# Shaping an antibody against D-ribose pyranase

The target was D-ribose pyranase from Pediococcus pentosaceus: MKKTKMINSDMSRVIAQMGHFDKLSIGDAGMPVPMGIEKIDLAVDNGIPSFMQVLTNVLEELEVQRIYLAEEIKTENPKMLENIKALMPETPITFMPHSDMKQDLNNCHAFVRTGEMTPYSNIILESGVVF

The starting binder was an antibody Fv: VH: EVQLVQSGAEVKKPGESLKISCKGSGYSSRSKGMAWVRQMPGKGLEWMGMINTSTGDARYSPSFQGQVTISADKSITTAYLQWSSLKASDTAMYYCARERMDDGKVRAYWGQGTLVTVSS VL: DIVMTQTPLSSPVTLGQPASISCRSSQSLVGINGNNRLSWLQQRPGQPPRLLIYKASIRASGVPDRFSGSGAGTDFTLKISRVEAEDVGVYYCMQTFQEHHTFGGGTKVEIK

Modelled complex:
Amino acid sequence: MKKTKMINSDMSRVIAQMGHFDKLSIGDAGMPVPMGIEKIDLAVDNGIPSFMQVLTNVLEELEVQRIYLAEEIKTENPKMLENIKALMPETPITFMPHSDMKQDLNNCHAFVRTGEMTPYSNIILESGVVF
Amino acid sequence: EVQLVQSGAEVKKPGESLKISCKGSGYSSRSKGMAWVRQMPGKGLEWMGMINTSTGDARYSPSFQGQVTISADKSITTAYLQWSSLKASDTAMYYCARERMDDGKVRAYWGQGTLVTVSS
Amino acid sequence: DIVMTQTPLSSPVTLGQPASISCRSSQSLVGINGNNRLSWLQQRPGQPPRLLIYKASIRASGVPDRFSGSGAGTDFTLKISRVEAEDVGVYYCMQTFQEHHTFGGGTKVEIK
Repeated sequence: MKKTKMINSDMSRVIAQMGHFDKLSIGDAGMPVPMGIEKIDLAVDNGIPSFMQVLTNVLEELEVQRIYLAEEIKTENPKMLENIKALMPETPITFMPHSDMKQDLNNCHAFVRTGEMTPYSNIILESGVVF
Repeated sequence: EVQLVQSGAEVKKPGESLKISCKGSGYSSRSKGMAWVRQMPGKGLEWMGMINTSTGDARYSPSFQGQVTISADKSITTAYLQWSSLKASDTAMYYCARERMDDGKVRAYWGQGTLVTVSS
Repeated sequence: DIVMTQTPLSSPVTLGQPASISCRSSQSLVGINGNNRLSWLQQRPGQPPRLLIYKASIRASGVPDRFSGSGAGTDFTLKISRVEAEDVGVYYCMQTFQEHHTFGGGTKVEIK
């Protein structure tokens, strides 16, 4: 039995399989997910679980060297951007058009779907080294 | 199982170009990190940068940005370190390294090193 | 950016006795998950580096239990409980808190 805060078995499995530079995505309830990647659907209800709850939980287990966010978050959801930066103040951010981010989901090990309802609440996490 | 084999020692003159290699053996290349580390004669270790050998995405220490090029060839699981114009101060041992998770514990793999000597 | 300072520069020890090496960082290395992103490496004479400890205190695969790491935040220690002849070499701490890593200056362990 896993003794960490992450009790979701699919997330635990995916993170355990990730190596250096591998990617995991977390996003809002409305993010379209390509057919070629695993979707871990945690959404229960509007806002449940929140994007920040899931992100915080994943960061307990995943060592992250860089994150990717949509350019549109800057103007359309600046509060979420502030929350992400506060959680990850030392992590480099690469911004890209939301359309490019949707394509880059194809390079992720999985997409974790949250109940988040605010726009552009999507992140790609790039795994760093453990040593 | 995983072994990193580096290209052989080089003796060069200032101004010459050079490309040295680090090849993983017994390992399929997918999204993988490879780091380069410099050690000047009688000195400590310096982290130069890293690369995703699957995509070619390279990242550099500020001290080495613009000084060297890190590249990869996914088809033969090889990373490269390259100078367009060598300086005498580039004389050093160069190591490549990568990590792997082994039964829940981290294992680091290091190449044997490539000695680069730059002198007139 | 993050400066790693090791002490002592040289640690001559009697065979079979303990050795202790200190590493201090210019800023906290505590990651979001509470892990200290610090590694210890060993470099024996004429050999490539070898990973000993990661996350400040976890021994890497294949590392004997006479090596232990401790500390948190900005202050870290590597201990060798009983120095063997094969432990001669230079020991480096390395921060992995930032995307670009930095090493300490090294500590030479040698037999008296």

The site centred on the target's hydrophobic tail, Val129, Val130 and Phe131. Around it lay the target's aromatic Phe21, a greasy patch at Leu59 and Met88, and the charged Glu63, Arg66 and Glu126. Both antibody chains met the tail, while the second heavy-chain binding loop, CDR-H2, covered Phe21, and the first light-chain loop, CDR-L1, reached Glu63 and the greasy patch.

Residues are numbered sequentially along each chain, not by an antibody scheme. Every structure and every verdict on binding here came from computation, not measurement. Each trial modified the best design so far, called the incumbent.

## Trial 1

The variant with heavy-chain Val106Met and light-chain Ile32Met/Arg37Asn/Glu99Pro was predicted to bind far less tightly than the incumbent. Light-chain Arg37 and Glu99 had formed salt bridges with the target's Glu63 and Arg66, while heavy-chain Val106 and light-chain Ile32 had lain against the tail and the greasy patch. The variant could not be placed reliably on the target. Losing the charge pairs was a plausible cause, though no substitution was tested alone.

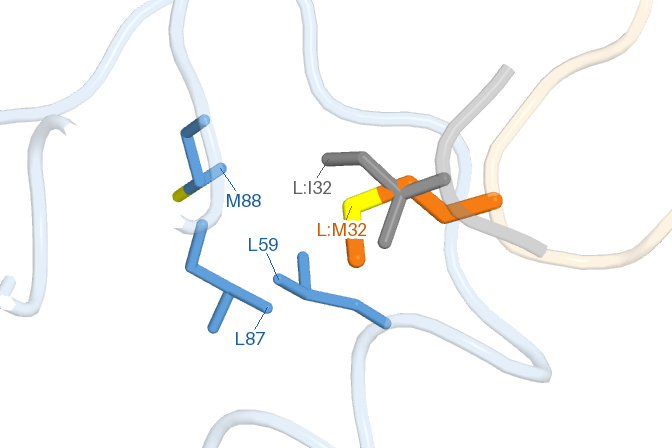
Light-chain Ile32Met beside target Leu59, Leu87 and Met88, with the old side chain in gray, the new one in orange and the target's residues in blue. Dashes in these pictures mark polar contacts in a single prediction; a bond that most other predictions lack is treated as absent in the text.

## Trial 2

With heavy-chain Ala35Trp and light-chain Gly31Ser/Lys55Tyr in place, predicted binding was stronger than for the incumbent. Heavy-chain Ala35 in CDR-H1 had made no lasting contact, whereas tryptophan reached the target's Val129 and Phe131. Light-chain Tyr55 in CDR-L2 traded lysine's salt bridge with target Glu63 for a hydrogen bond, and packed against both Glu63 and Val130. Light-chain Ser31 only brushed Glu63. The new rings probably enclosed the hydrophobic tail more fully, and all three substitutions were carried forward.

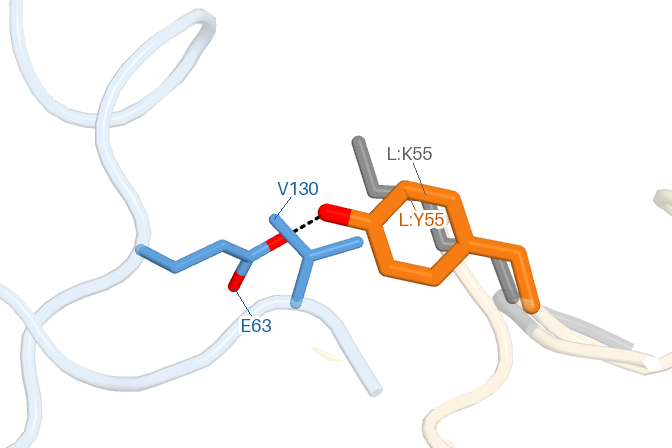
Light-chain Lys55Tyr with target Glu63 and Val130.

## Trial 3

Heavy-chain Trp35Ala with light-chain Arg37Lys/Tyr55Lys appeared inconsequential for modelled binding, so the incumbent stayed. Alanine gave up the tryptophan's packing on the tail, and light-chain Lys55 held on to target Val130 but lost Glu63. Light-chain Lys37 preserved arginine's salt bridge to target Glu63 and still hydrogen-bonded to the tail's backbone. New tail contacts from light-chain Thr96 and His101 may have offset the losses.

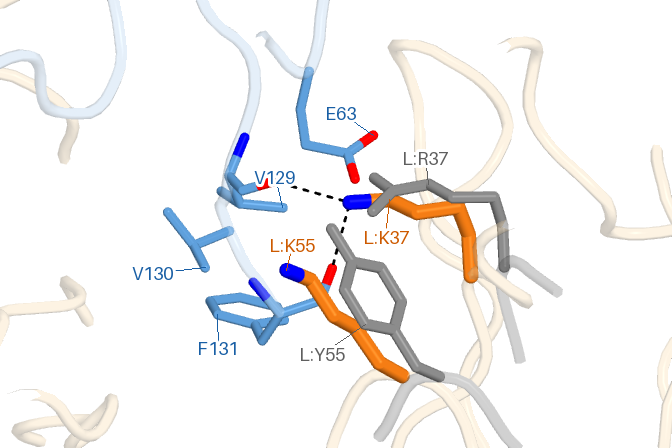
Light-chain Arg37Lys/Tyr55Lys with target Glu63, Val129, Val130 and Phe131.

## Trial 4

The heavy-chain Asn52Trp/Glu99Leu/Ala108Trp variant's computed affinity seemed far lower than the incumbent's. Heavy-chain Glu99 in CDR-H3 had packed along the tail and hydrogen-bonded to the backbone of target Val130 and Phe131, bonds that a leucine side chain cannot make. Heavy-chain Asn52 and Ala108 already touched the target's Phe21 and Phe131, so tryptophans may have crowded both spots. No trustworthy complex emerged to check either idea.

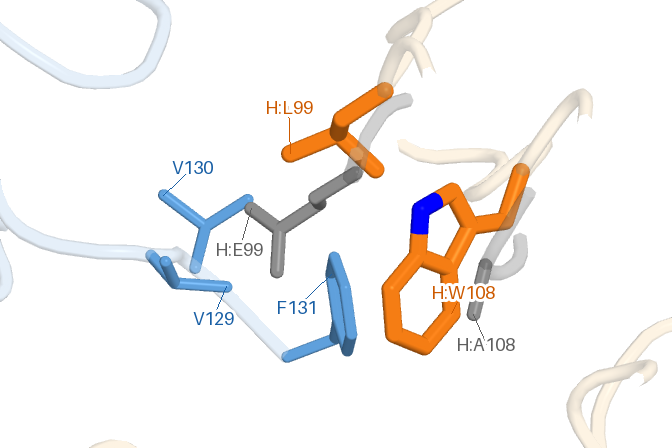
Heavy-chain Glu99Leu/Ala108Trp with target Val129, Val130 and Phe131.

## Trial 5

Binding after heavy-chain Glu99Leu and light-chain Asn33Arg/Arg37Trp was tentatively predicted to be greatly reduced. In the incumbent, light-chain Asn33 and Arg37 both held target Glu63, while light-chain Arg37 and heavy-chain Glu99 bonded to the tail's backbone. The variant's position on the target was uncertain, but dismantling this polar network was a likely problem: even a greasy segment has backbone groups that need partners when buried.

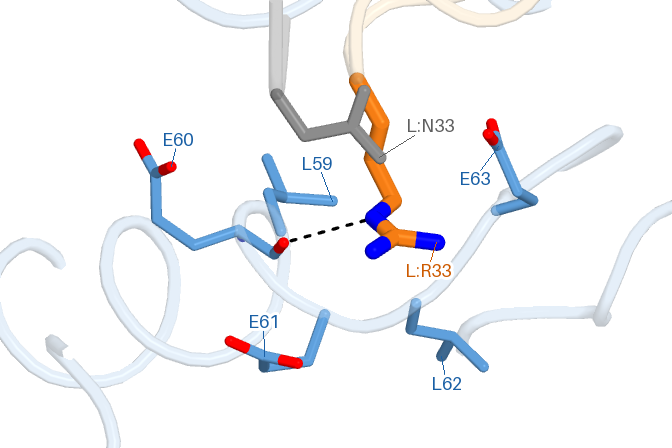
Light-chain Asn33Arg with the target stretch from Leu59 to Glu63.

## Trial 6

The light-chain Gln27Asp variant was expected to bind about as well as the incumbent, and was not kept. This CDR-L1 glutamine had only grazed target Glu90, and the shorter aspartate made no persistent contact. Light-chain Thr96 gained a hydrogen bond to the backbone of target Phe131, without evident benefit. The substituted position seemed too peripheral to matter much.

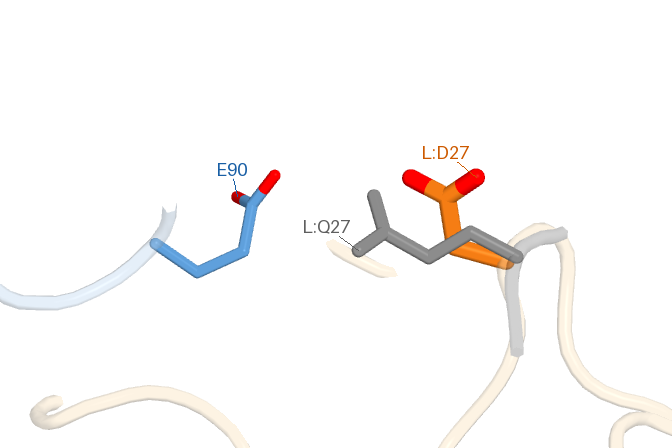
Light-chain Gln27Asp with target Glu90.

## Trial 7

With heavy-chain Gly33Asp and light-chain Thr96Met/Glu99Gln in place, predicted binding was far weaker than for the incumbent. Heavy-chain Gly33 had skimmed the target's His20 and Phe21, and light-chain Thr96 had rested on target Phe131, so larger side chains may not have fitted. Glutamine also removed the charge that paired light-chain Glu99 with target Arg66. Without a dependable structure, these possibilities could not be separated.

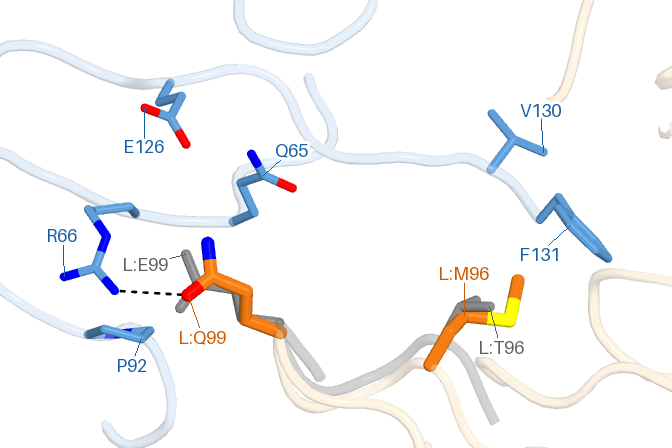
Light-chain Thr96Met/Glu99Gln with target Gln65, Arg66, Pro92, Glu126, Val130 and Phe131.

## Trial 8

Heavy-chain Trp35Ala alone appeared detrimental to predicted binding. Where tryptophan had pressed against the target's Val129 and Phe131, alanine scarcely reached Phe131. Heavy-chain Glu99 also lost part of its grip on the tail, and new contacts from heavy-chain Arg30 to target Ala16 and Gln17 did not compensate. This isolated the tryptophan's contribution, and suggested that the light-chain substitutions in trial 3 had masked its loss.

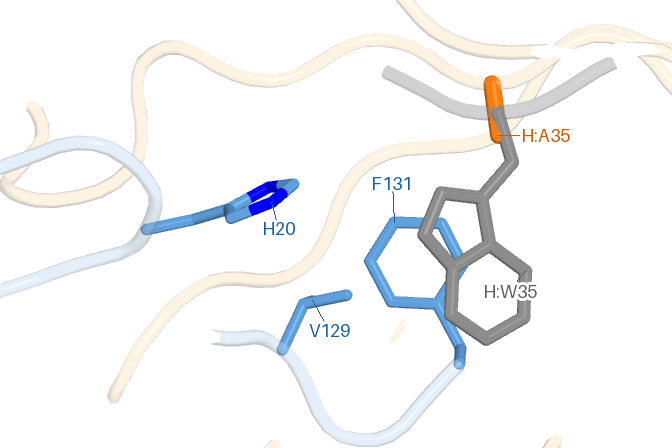
Heavy-chain Trp35Ala with target His20, Val129 and Phe131.

## Trial 9

For heavy-chain Trp35Ala/Ala108Gly with light-chain Ile32Val, computed affinity seemed lower than the incumbent's. The tryptophan's packing vanished again, and heavy-chain Gly108 hardly met target Phe131, which alanine had packed against. Light-chain Val32 stayed on target Leu59 but exchanged Met88 for Leu87. A looser fit around the tail was the simplest reading, since Trp35Ala alone had produced a similar decline.

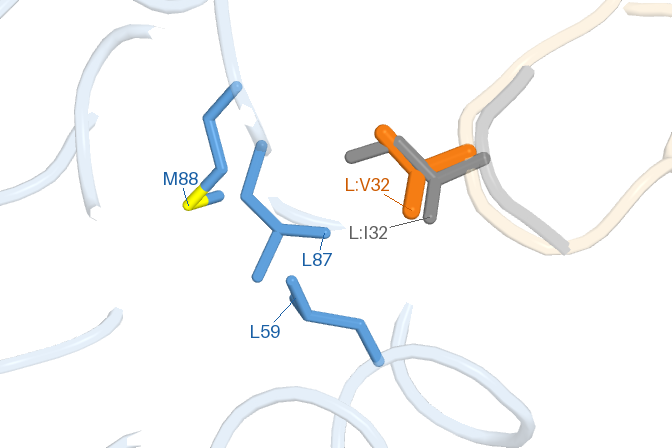
Light-chain Ile32Val with target Leu59, Leu87 and Met88.

## Trial 10

Binding after heavy-chain Arg59Leu/Glu99Asp and light-chain Tyr55Leu was provisionally predicted to fall steeply. Heavy-chain Arg59 had made a salt bridge to target Glu126 and a hydrogen bond to Tyr68, and light-chain Tyr55 had hydrogen-bonded to target Glu63. Leucine could supply none of these. Aspartate kept the charge of heavy-chain Glu99 but may have been too short to reach the tail's backbone, although no convincing complex was available to show it.

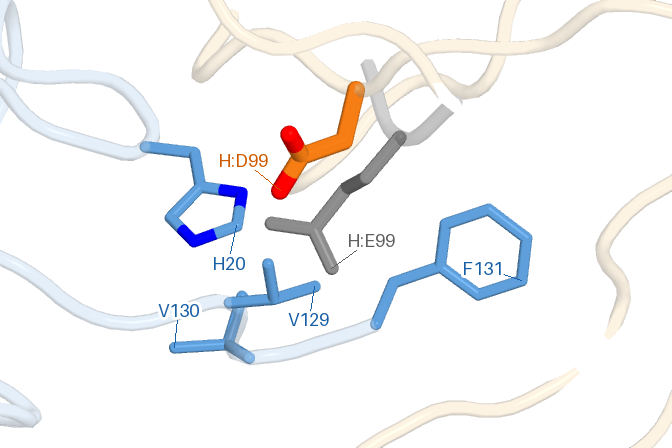
Heavy-chain Glu99Asp with target His20, Val129, Val130 and Phe131.

## Trial 11

The variant with heavy-chain Trp35Val/Ala108Val and light-chain Glu99Trp was expected to bind much less tightly than the incumbent. Both heavy-chain positions had lined the space around target Phe131, and one shrank as the other grew. Light-chain Glu99, the partner of target Arg66, became bulky and neutral. The new contacts could not be resolved, so either the reshaped pocket or the lost salt bridge might have contributed.

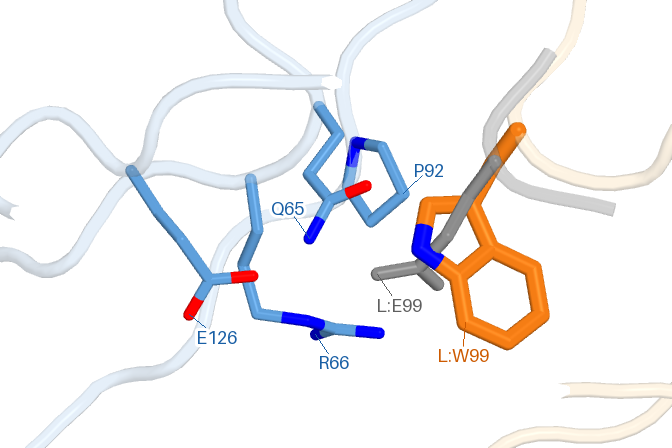
Light-chain Glu99Trp with target Gln65, Arg66, Pro92 and Glu126.

## Trial 12

With heavy-chain Met101Lys in place, modelled binding was slightly stronger than for the incumbent. This CDR-H3 methionine had made only glancing contact with target Val130. Lysine instead hydrogen-bonded to the backbone of target Ile15 and leaned on Ala16, both in a helix. Its long, flexible side chain and terminal amine probably suited an available backbone carbonyl. The variant became the incumbent.

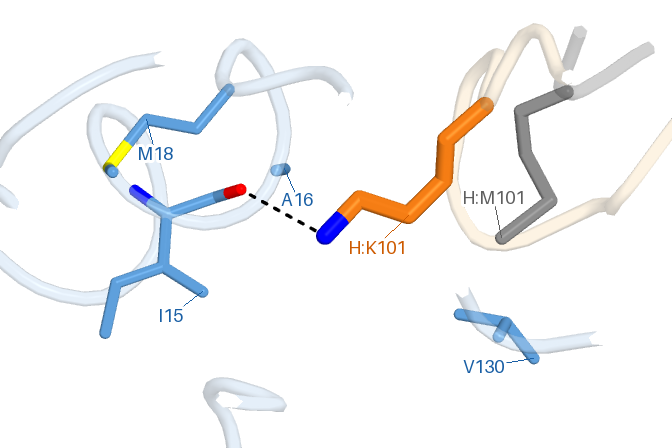
Heavy-chain Met101Lys with target Ile15, Ala16, Met18 and Val130.

## Trial 13

Light-chain Tyr55His appeared to make little difference to predicted binding. Histidine gave up tyrosine's hydrogen bond to target Glu63 and its packing on Glu63 and Val130, but bonded to the Val130 backbone. Light-chain Arg37 also gained a bond to the backbone of target Phe131. The exchanges apparently balanced, and tyrosine stayed.

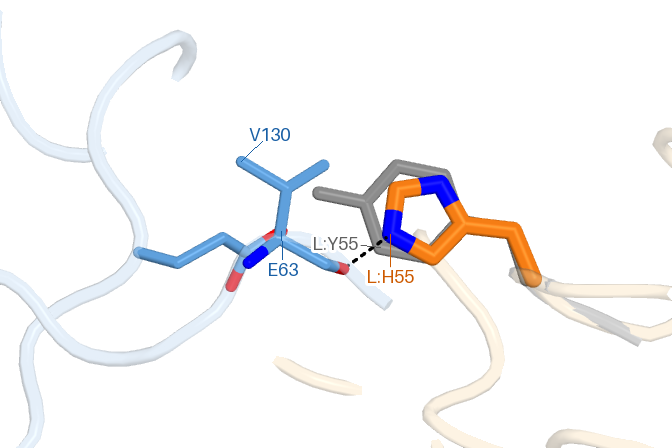
Light-chain Tyr55His with target Glu63 and Val130.

## Trial 14

For heavy-chain Ser54Tyr/Thr55Asp/Arg100Glu with light-chain His101Pro, computed affinity seemed slightly higher than the incumbent's. None of the new residues touched the target consistently, and of the old ones only the histidine had brushed it, at Val129. Elsewhere, heavy-chain Lys32 left target Phe21 and formed a backbone hydrogen bond with His20, light-chain Ser39 bonded to the backbone of target Phe131, and light-chain Glu99 met target Gln65. The effect may have been indirect, and the contacts did not reveal which substitution mattered. All four were carried forward.

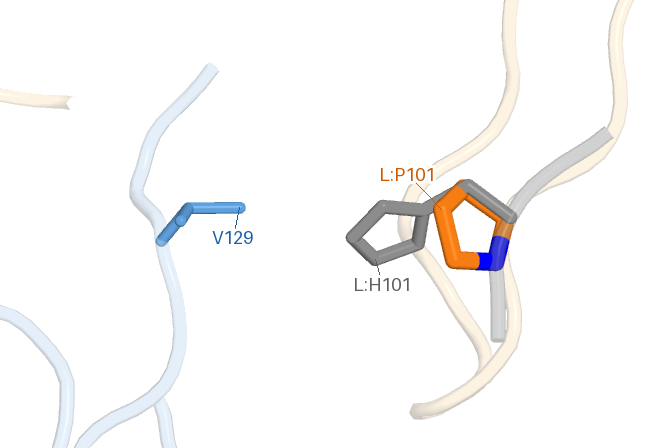
Light-chain His101Pro with target Val129.

## Trial 15

Binding after heavy-chain Gly33Thr and light-chain Arg37Tyr/Glu99Arg was tentatively modelled as much reduced. The light-chain substitutions removed the charges that had paired with target Glu63 and Arg66, and put a positive side chain where Arg66 had found a negative one. Threonine added bulk near target His20 and Phe21. Repulsion and crowding were both plausible, but the variant found no well-defined seat on the target.

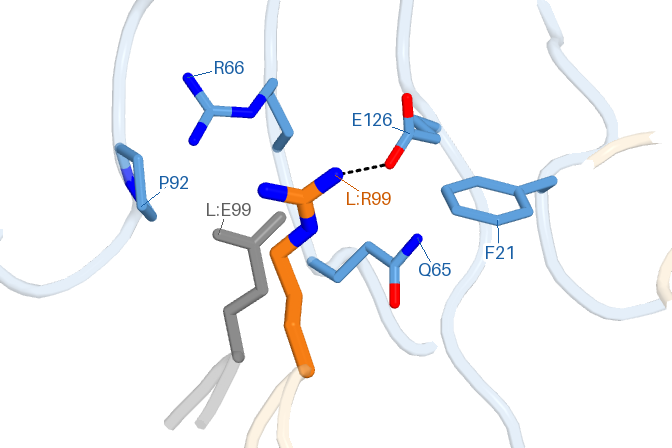
Light-chain Glu99Arg with target Phe21, Gln65, Arg66, Pro92 and Glu126.

## Trial 16

The variant with heavy-chain Trp35Ala and light-chain Tyr55Lys/Gln98Arg was predicted to bind far less tightly than the incumbent. Alanine lost the packing on the tail, and light-chain Lys55 kept target Val130 but not Glu63. Light-chain Arg98 added a salt bridge and a backbone hydrogen bond to target Glu90 where glutamine had been idle, yet that was not enough. The same two reversions had been tolerated in trial 3 alongside light-chain Arg37Lys, so their cost may have depended on the surrounding sequence, or Arg98 may have carried its own penalty.

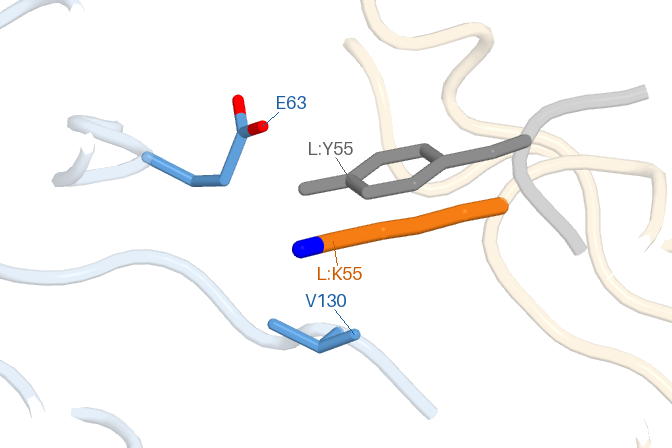
Light-chain Tyr55Lys with target Glu63 and Val130.

## Trial 17

With heavy-chain Gly33Val/Asn52Val and light-chain Ser39Phe in place, computed binding was much weaker than for the incumbent. Both heavy-chain positions had bordered target Phe21, and light-chain Ser39 had hydrogen-bonded to the backbone of target Phe131. Branched valines and a large ring without a hydroxyl may have obstructed these close approaches, though the modelled complex was too uncertain to tell.

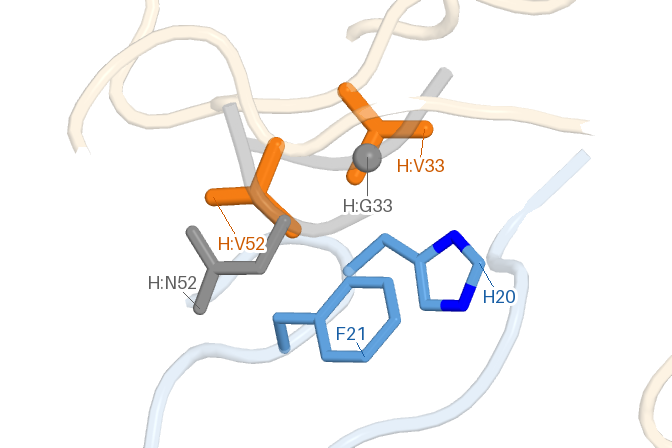
Heavy-chain Gly33Val/Asn52Val with target His20 and Phe21.

## Trial 18

Light-chain Ser31Lys appeared neutral for predicted binding, and serine stayed. It had lightly touched target Glu63, and lysine made equally faint contact with target Val64 and Thr91. Other contacts shifted both ways: light-chain Asn33 gained a bond to the backbone of target Leu59, for example, while light-chain Ile32 lost its packing there. The position seemed to lie on a tolerant edge.

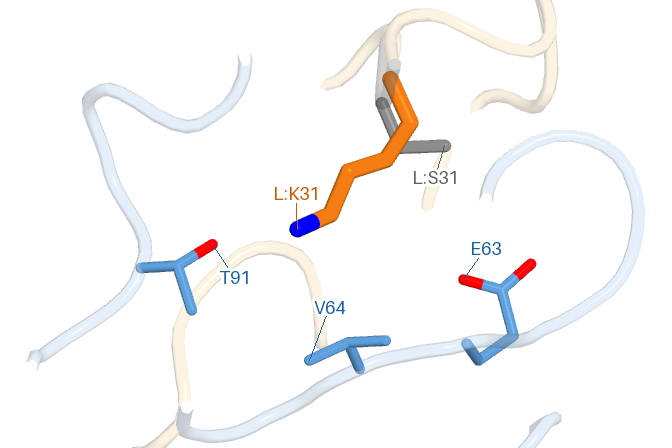
Light-chain Ser31Lys with target Glu63, Val64 and Thr91.

## What this target wants from a binder

The best design came from trial 14 and was predicted to bind far more tightly than the start, with a confidently modelled interface. It carried heavy-chain Ala35Trp/Ser54Tyr/Thr55Asp/Arg100Glu/Met101Lys and light-chain Gly31Ser/Lys55Tyr/His101Pro.

Its sequence was: VH: EVQLVQSGAEVKKPGESLKISCKGSGYSSRSKGMWWVRQMPGKGLEWMGMINTYDGDARYSPSFQGQVTISADKSITTAYLQWSSLKASDTAMYYCAREEKDDGKVRAYWGQGTLVTVSS VL: DIVMTQTPLSSPVTLGQPASISCRSSQSLVSINGNNRLSWLQQRPGQPPRLLIYYASIRASGVPDRFSGSGAGTDFTLKISRVEAEDVGVYYCMQTFQEHPTFGGGTKVEIK

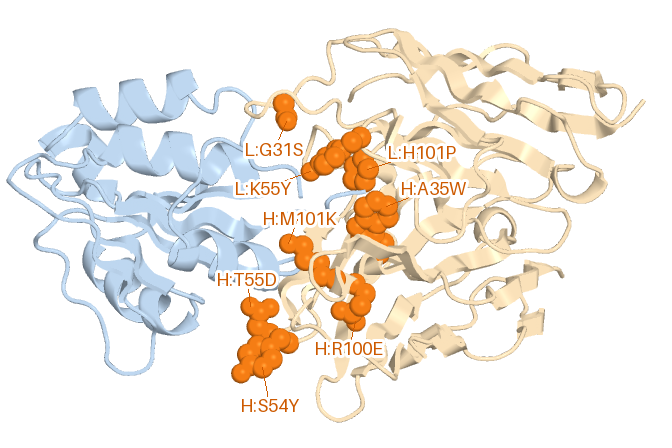
The whole final complex, with the target in pale blue, the binder in pale orange and the side chains that differ from the start as orange spheres.

The predictions favored a snug enclosure for the target's Val129, Val130 and Phe131, with polar partners for their backbone. A large aromatic at heavy-chain 35 had the clearest support, and light-chain 55 accepted tyrosine or histidine. Heavy-chain Glu99 and light-chain Arg37, Ser39 and Thr96 supplied the hydrogen bonds. Lysine at heavy-chain 101 added a slight benefit, probably by reaching nearby target backbone, at Met18 in the final model.

Around that core, the favored designs matched charges: a positive side chain at light-chain 37 for target Glu63, glutamate at light-chain 99 for target Arg66, and arginine at heavy-chain 59 for target Glu126. Light-chain Ile32 covered the greasy patch, and heavy-chain Met50 and Asn52 covered target Phe21.

The predictions disfavored variants that broke those charge pairs, replaced heavy-chain Glu99, or enlarged heavy-chain Gly33, heavy-chain Ala108 or light-chain Ser39. Those substitutions always came with others, so the warning is firmer for the combinations than for any single position.